The starting design is a 76-residue minibinder that sets its first and third helices against surface loops of low molecular weight phosphotyrosine protein phosphatase, isoform 2. All structures and binding effects here are computed, not measured.

Target: MAEVGSKSVLFVCLGNICRSPIAEAVFRKLVTDENVSDNWAIDSSAVSDWNVGRPPDPRAVNCLRNHGISTAHKARQITREDFATFDYILCMDESNLRDLNRKSNQVKNCKAKIELLGSYDPQKQLIIEDPYYGNDSDFEVVYQQCLRCCKAFLEKTH

Starting binder: DRYEGFTELEKEFYEQFVEKIRWRARQGLTPRQRALADALEANLLRLLRAARRAGISSREFFRAADRVFEAILRVQ

Structure prediction before any mutation:
Amino acid sequence: MAEVGSKSVLFVCLGNICRSPIAEAVFRKLVTDENVSDNWAIDSSAVSDWNVGRPPDPRAVNCLRNHGISTAHKARQITREDFATFDYILCMDESNLRDLNRKSNQVKNCKAKIELLGSYDPQKQLIIEDPYYGNDSDFEVVYQQCLRCCKAFLEKTH
Amino acid sequence: DRYEGFTELEKEFYEQFVEKIRWRARQGLTPRQRALADALEANLLRLLRAARRAGISSREFFRAADRVFEAILRVQ
């Protein structure tokens, strides 16, 4: 059977070790649980090349594990090709959005809809704050925000 | 000493920030990026003290420092 209606989403934060790996892992689990994983290409990346090659922050891994979710991601920087190949680029805060809009203006064929992930939050918490300078409870807040937003995003795009 | 008057959390955030800078620097910085990164690191604790007096949280301060370093990485 041909895969009709395949979609793609790239989650983006500054460093790709805390927020966007959580969003990626959460969304992947949601689509797997809904038996629609074959309809989605899912990845995450960074605005910055700061952490390229690093695994997710141990606190993010622990947070996901406490919710029964594993990850094997390694940080990578967003590329020009990403803007031409993903349907959605979903980022975490206004700084990410400004940087992504700047980068997309340098690309001839930007296909992607570049949005804040938090714009999907039914609780209207628009900004998913960087938890790096924080503790485990800050990572749990990020997880819960990502869960609400990814559920709403999947419902809206399914 | 350089950490006088800082909490353990502030010291931890500073060390986390500097570790990230140094990790990235090992991947290579241009001379101009290196000069700006050195200036940022050299002034960071003084700016943190000023931010505390202004009521700015250390968390927000270091998030802002991250954004400054990202801007430095874009310097040609």

Binder Phe13, Phe17 and Phe62 gather around target Tyr133, while binder Phe17, Lys20, Arg24 and Phe69 meet target Trp50. Binder Asp66 touches both rings. Salt bridges join binder Glu19, Arg24, Arg59 and Arg63 to target Arg54, Asp49, Asp138 and Glu129, respectively. Each trial mutates the template, meaning the best design so far.

## Trial 1: Lys20Met and Phe69Leu

Swapping in Lys20Met and Phe69Leu is predicted to leave a much weaker binder. Lys20, on helix 1, lies against target Trp50 and Tyr132, and Phe69 meets Trp50 from helix 3. The variant has no reliable placement. Disturbed packing around Trp50 is plausible, but neither mutation can be singled out.

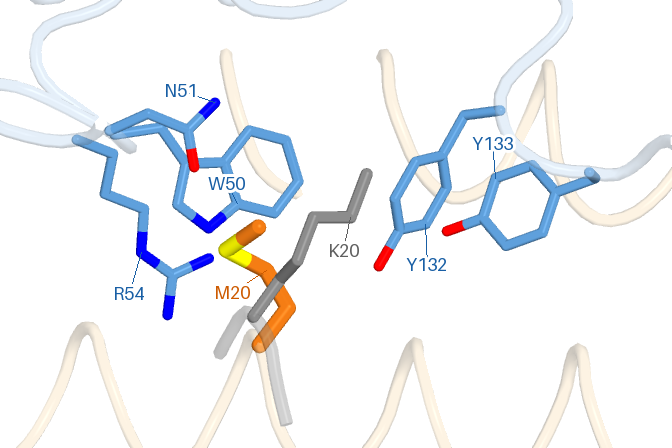
Lys20Met overlaid on the template's pose, with the old side chain gray, the new one orange, and target residues, including Trp50 and Tyr132, blue. Dashes in these pictures mark polar contacts in a single prediction; some don't hold up in repeat predictions, and the text doesn't count them.

## Trial 2: Leu45Pro

With Leu45Pro, binding is expected to stay about level, so the template stands. Neither residue makes lasting target contact from this helix 2 position. Proline usually strains a helix, and some contacts elsewhere change, but without an evident net cost.

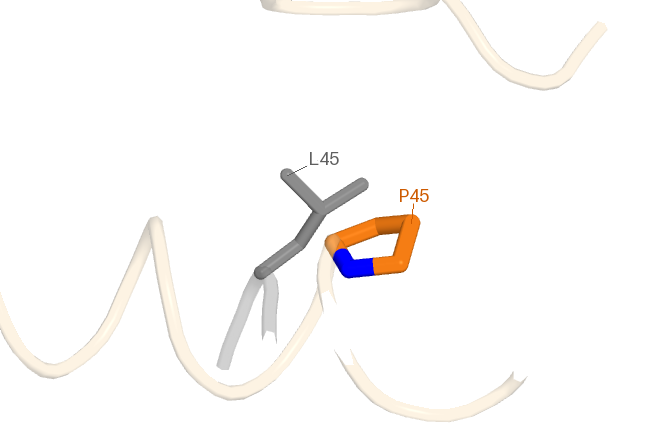
Leu45Pro, with no target residue near enough to draw.

## Trial 3: Phe62Leu

Carrying Phe62Leu, the binder is essentially unchanged in predicted binding, and the mutation is not kept. Leucine rests against target Tyr133 as phenylalanine does, suggesting that this helix 3 position can manage without an aromatic ring.

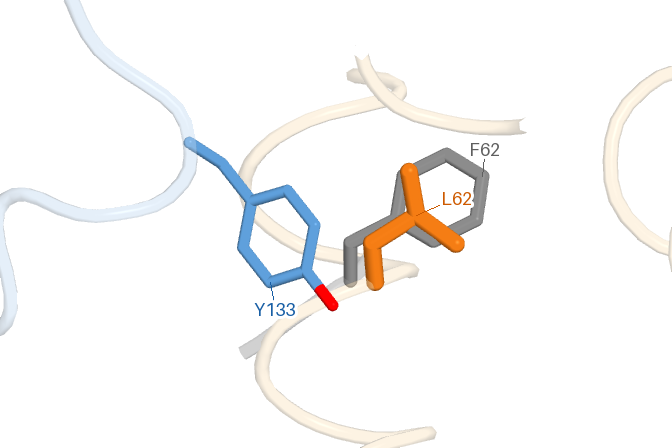
Phe62Leu beside target Tyr133.

## Trial 4: Gln16Glu and Asp66Ser

Introducing Gln16Glu and Asp66Ser gives a weaker binder in the prediction. Asp66 hydrogen-bonds to target Tyr133 and lies against Trp50, whereas the shorter serine only grazes Tyr133. The binder sits differently, with Glu16 touching target Trp50 as well as Tyr132, the partner of Gln16. Either mutation could be responsible.

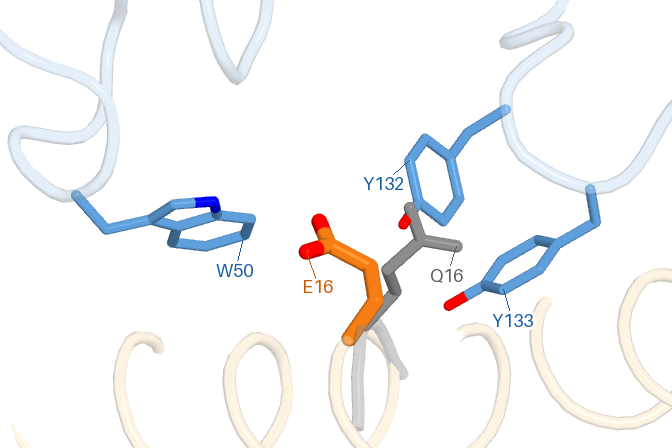
Gln16Glu near target Trp50, Tyr132 and Tyr133, with the template overlaid on the new pose.

## Trial 5: Trp23Ser

With Trp23Ser, binding is expected to fall sharply. Trp23, on helix 1, leans on target Arg54, and with serine no dependable pose emerges. A broad aromatic face suits arginine's flat, charged end, and serine probably offers too little surface to replace it.

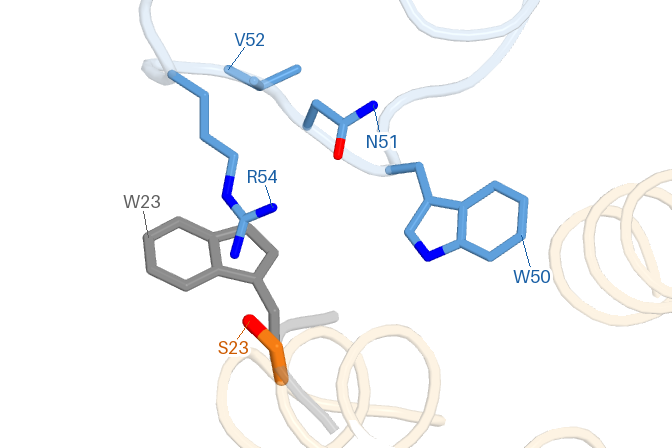
Trp23Ser overlaid on the template's pose, near target Trp50, Asn51, Val52 and Arg54.

## Trial 6: Asp66Lys

Carrying Asp66Lys, the binder is impaired in predicted binding. Asp66 sits near the like charge of target Asp130, so a positive residue might seem suitable. Lysine does reach Asp130, but gives up target Trp50 and Tyr133 as the pose shifts. Those contacts seem to matter more than relieving the repulsion.

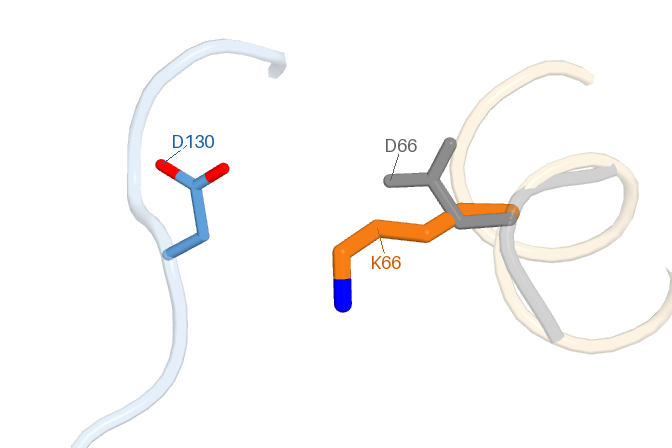
Asp66Lys beside target Asp130, with the template overlaid on the new pose.

## Trial 7: Asp66Glu

Swapping in Asp66Glu is predicted to weaken the binder. Glutamate keeps the charge and adds one methylene, yet the variant's placement becomes uncertain. Together with the serine and lysine variants, this suggests that aspartate's particular reach suits the hydrogen bond to target Tyr133.

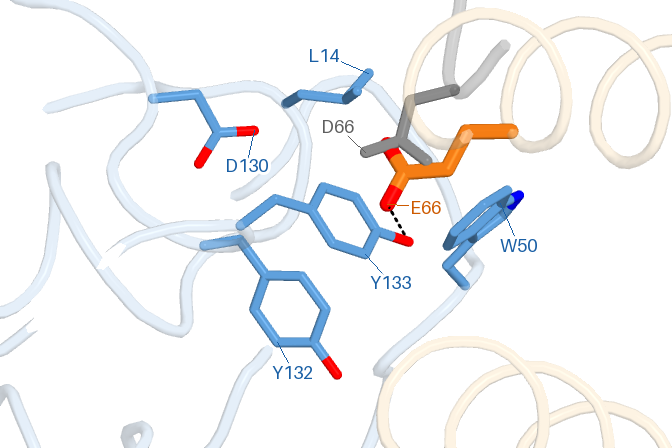
Asp66Glu among target Trp50, Asp130, Tyr132 and Tyr133.

## Trial 8: Phe62Trp

Once Phe62Trp is in place, binding is expected to decrease. Tryptophan still touches target Tyr133, but binder Arg59 and Arg63 lose their hydrogen bonds to the backbone of target Tyr133 and Asp130. Since leucine is tolerated here, the larger ring may be crowding its neighbours.

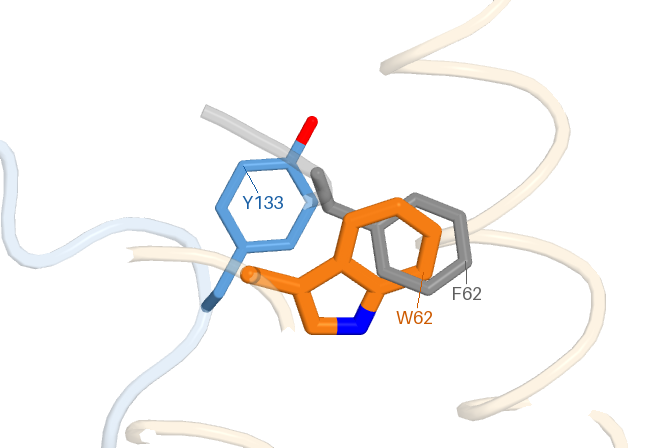
Phe62Trp beside target Tyr133.

## Trial 9: Lys20Leu

With Lys20Leu, the binder is severely impaired in predicted binding. Lysine lies along target Trp50 and Tyr132, while the leucine variant cannot be placed reliably. The methionine variant fares similarly, so position 20 may need a polar tip as well as a stem that packs.

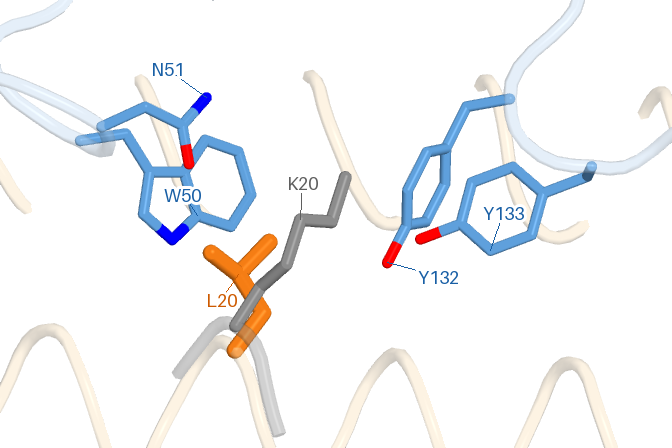
Lys20Leu overlaid on the template's pose, near target Trp50, Asn51, Tyr132 and Tyr133.

## Trial 10: Lys20Gln and Arg74Ala

Swapping in Lys20Gln and Arg74Ala is predicted to make a much stronger binder, which becomes the template. Gln20 keeps the packing against target Trp50 and Tyr132 with a neutral, polar tip. Ala74, on helix 3, makes no lasting contact but removes a positive charge near target Arg102.

Elsewhere, binder Gln16 and Trp23 gain hydrogen bonds to the backbone of target Tyr132 and Val52, although binder Arg63 loses its salt bridge. Better seating of helix 1 and reduced repulsion could both contribute, and the trial does not separate the two mutations.

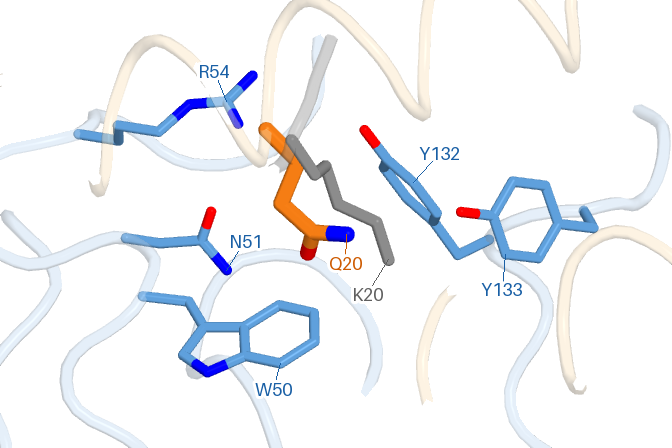
Lys20Gln among target Trp50, Asn51, Arg54, Tyr132 and Tyr133.

## Trial 11: Gln16His

With Gln16His, binding is expected to increase, and the mutation is carried forward. Histidine gives up glutamine's side-chain hydrogen bond to target Tyr132, but keeps the packing and the bond made by its own backbone. It also rests against and hydrogen-bonds to the target's Arg59. A neutral imidazole can accept a hydrogen bond from arginine, which may explain the gain.

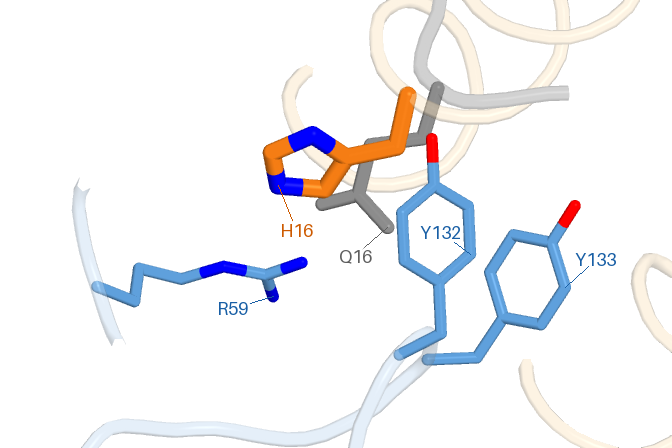
Gln16His beside target Arg59, Tyr132 and Tyr133.

## Trial 12: Phe17Trp and Glu19Arg

Carrying Phe17Trp and Glu19Arg, the binder is greatly impaired in modelled binding. In a changed pose, Trp17 only brushes target Tyr133, where Phe17 packs. Arg19 meets target Trp50 in place of glutamate's salt bridge to Arg54. Extra bulk and charge reversal on helix 1 are both plausible causes.

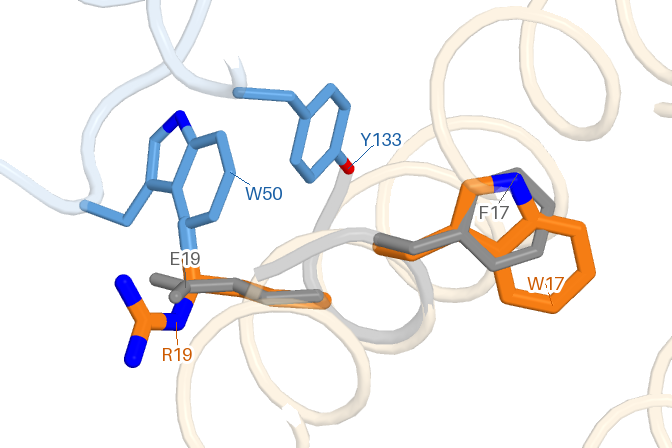
Phe17Trp and Glu19Arg near target Trp50 and Tyr133, with the template overlaid on the new pose.

## Trial 13: Phe13Asn

Introducing Phe13Asn yields a stronger binder in the prediction, and this is the new template. Phe13, on helix 1, lies against target Tyr133 and Gly134. Asparagine still touches Tyr133 and hydrogen-bonds to its backbone, while binder Arg59 loses its own bond there. A small amide apparently suits this loop backbone better than a phenyl ring.

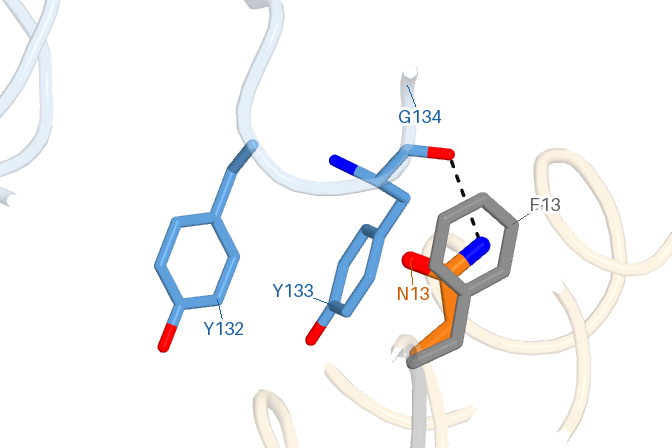
Phe13Asn beside target Tyr132, Tyr133 and Gly134.

## Trial 14: Trp23Tyr and Arg59Ile

With Trp23Tyr and Arg59Ile, binding is expected to drop steeply. Trp23 covers target Asn51, Gly53 and Arg54 and hydrogen-bonds to the Val52 backbone. In the variant's different pose, Tyr23 lies by target Leu14, Val47 and Ser48. Binder Ile59 touches target Gly134 and cannot form arginine's salt bridge to Asp138. The pair alone does not show which loss dominates.

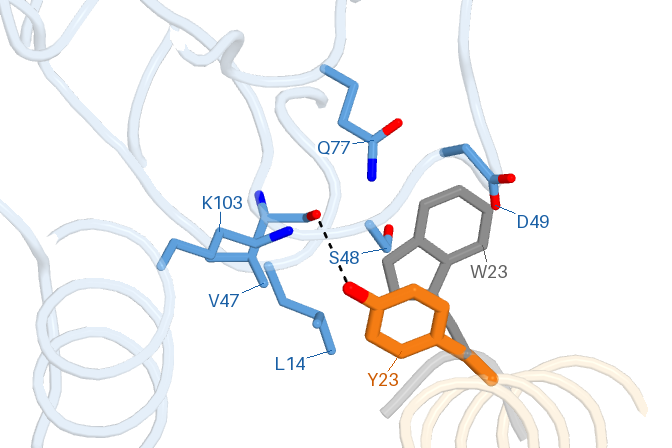
Trp23Tyr near target Leu14, Val47 and Ser48, with the template overlaid on the new pose.

## Trial 15: Leu9Ile and Asn13Ile

Carrying Leu9Ile and Asn13Ile, the binder is far poorer in predicted binding. Position 9, on helix 1, loses only a glancing contact with target Tyr133 and Gly134. Ile13 still touches Tyr133, but its side chain cannot hydrogen-bond to the backbone. That looks the likelier cause, though it is not isolated.

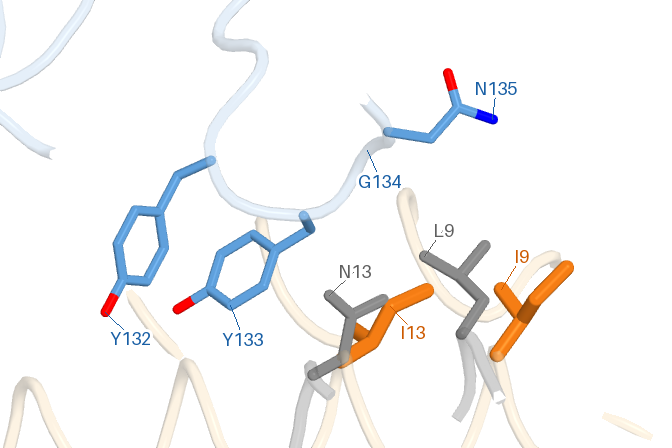
Leu9Ile and Asn13Ile near target Tyr132, Tyr133, Gly134 and Asn135.

## Trial 16: Asn13His

Swapping in Asn13His is predicted to leave a much weaker binder. Histidine keeps both the packing and the hydrogen bond to the backbone of target Tyr133, so the contacts do not explain the loss. Size may matter, since every other residue tried here is larger than asparagine.

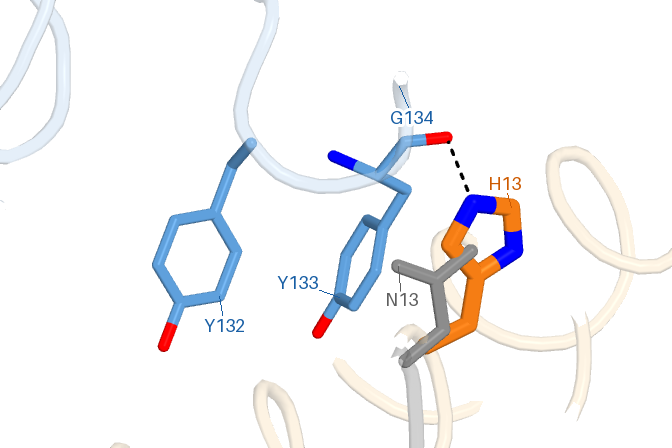
Asn13His beside target Tyr132, Tyr133 and Gly134.

## Trial 17: Arg59Gln

With Arg59Gln on binder helix 3, binding is expected to hold roughly level, and the template is unchanged. Glutamine trades the salt bridge to target Asp138 for packing against Tyr133. The bridge thus seems dispensable, which casts suspicion on Trp23Tyr in trial 14, although isoleucine may behave differently from glutamine.

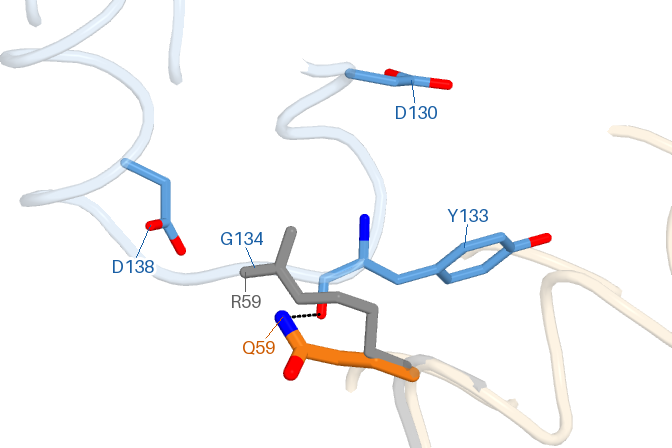
Arg59Gln among target Asp130, Tyr133, Gly134 and Asp138.

## Trial 18: His16Asp and Leu73Trp

Carrying His16Asp and Leu73Trp, the binder is heavily impaired in predicted binding. His16 lies against target Arg59 and Tyr132, and Leu73, on helix 3, against target Trp50. The variant has no trustworthy pose. Aspartate could complement arginine's charge but lacks the ring, and tryptophan may be too bulky, so either could be at fault.

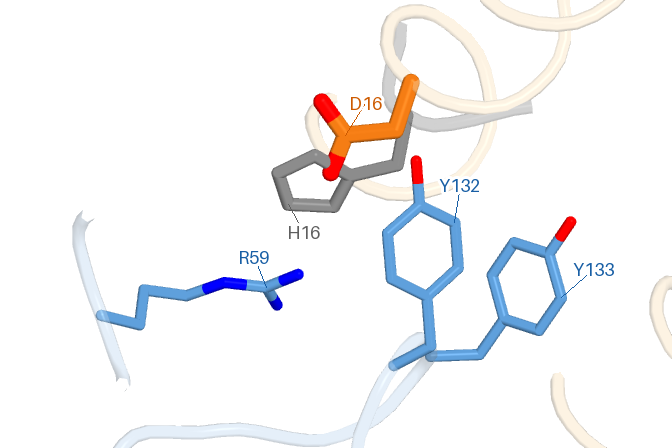
His16Asp overlaid on the template's pose, near target Arg59, Tyr132 and Tyr133.

## The resulting design

The best design comes from trial 13 and carries Phe13Asn, Gln16His, Lys20Gln and Arg74Ala. It is predicted to bind far better than the start, with a confidently modelled interface in which Gln20 also hydrogen-bonds to target Asn51.

Final binder: DRYEGFTELEKENYEHFVEQIRWRARQGLTPRQRALADALEANLLRLLRAARRAGISSREFFRAADRVFEAILAVQ

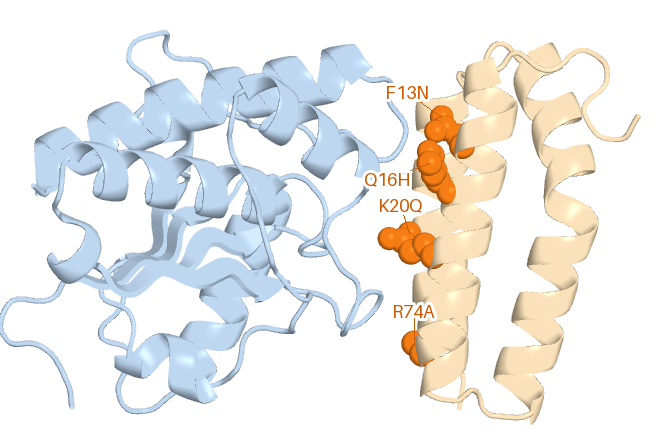
The final complex, with the target pale blue, the binder pale orange and the mutated side chains as orange spheres.

## What the target wants

The predictions favor a binder that surrounds target Trp50, Tyr132 and Tyr133 and hydrogen-bonds to their loops. On helix 1, that means a small amide at 13 for the Tyr133 backbone, histidine at 16 for target Arg59, a neutral polar side chain at 20, and tryptophan at 23 against target Arg54. Binder Phe17 adds packing, while Glu19 and Arg24 pair with target Arg54 and Asp49.

On helix 3, they favor a medium-sized hydrophobic residue at 62 and aspartate at 66. Binder Phe69 and Leu73 against target Trp50, and alanine at 74, belong to the preferred design, though these positions are varied only in pairs. Binder position 59 accepts arginine or glutamine.

The predictions argue against hydrophobic replacements at 20, larger residues at 13, a small one at 23, tryptophan at 62 and longer side chains at 66. Extra bulk at 17 or 73 and a positive charge at 19 are also suspect, on the weaker evidence of paired mutations.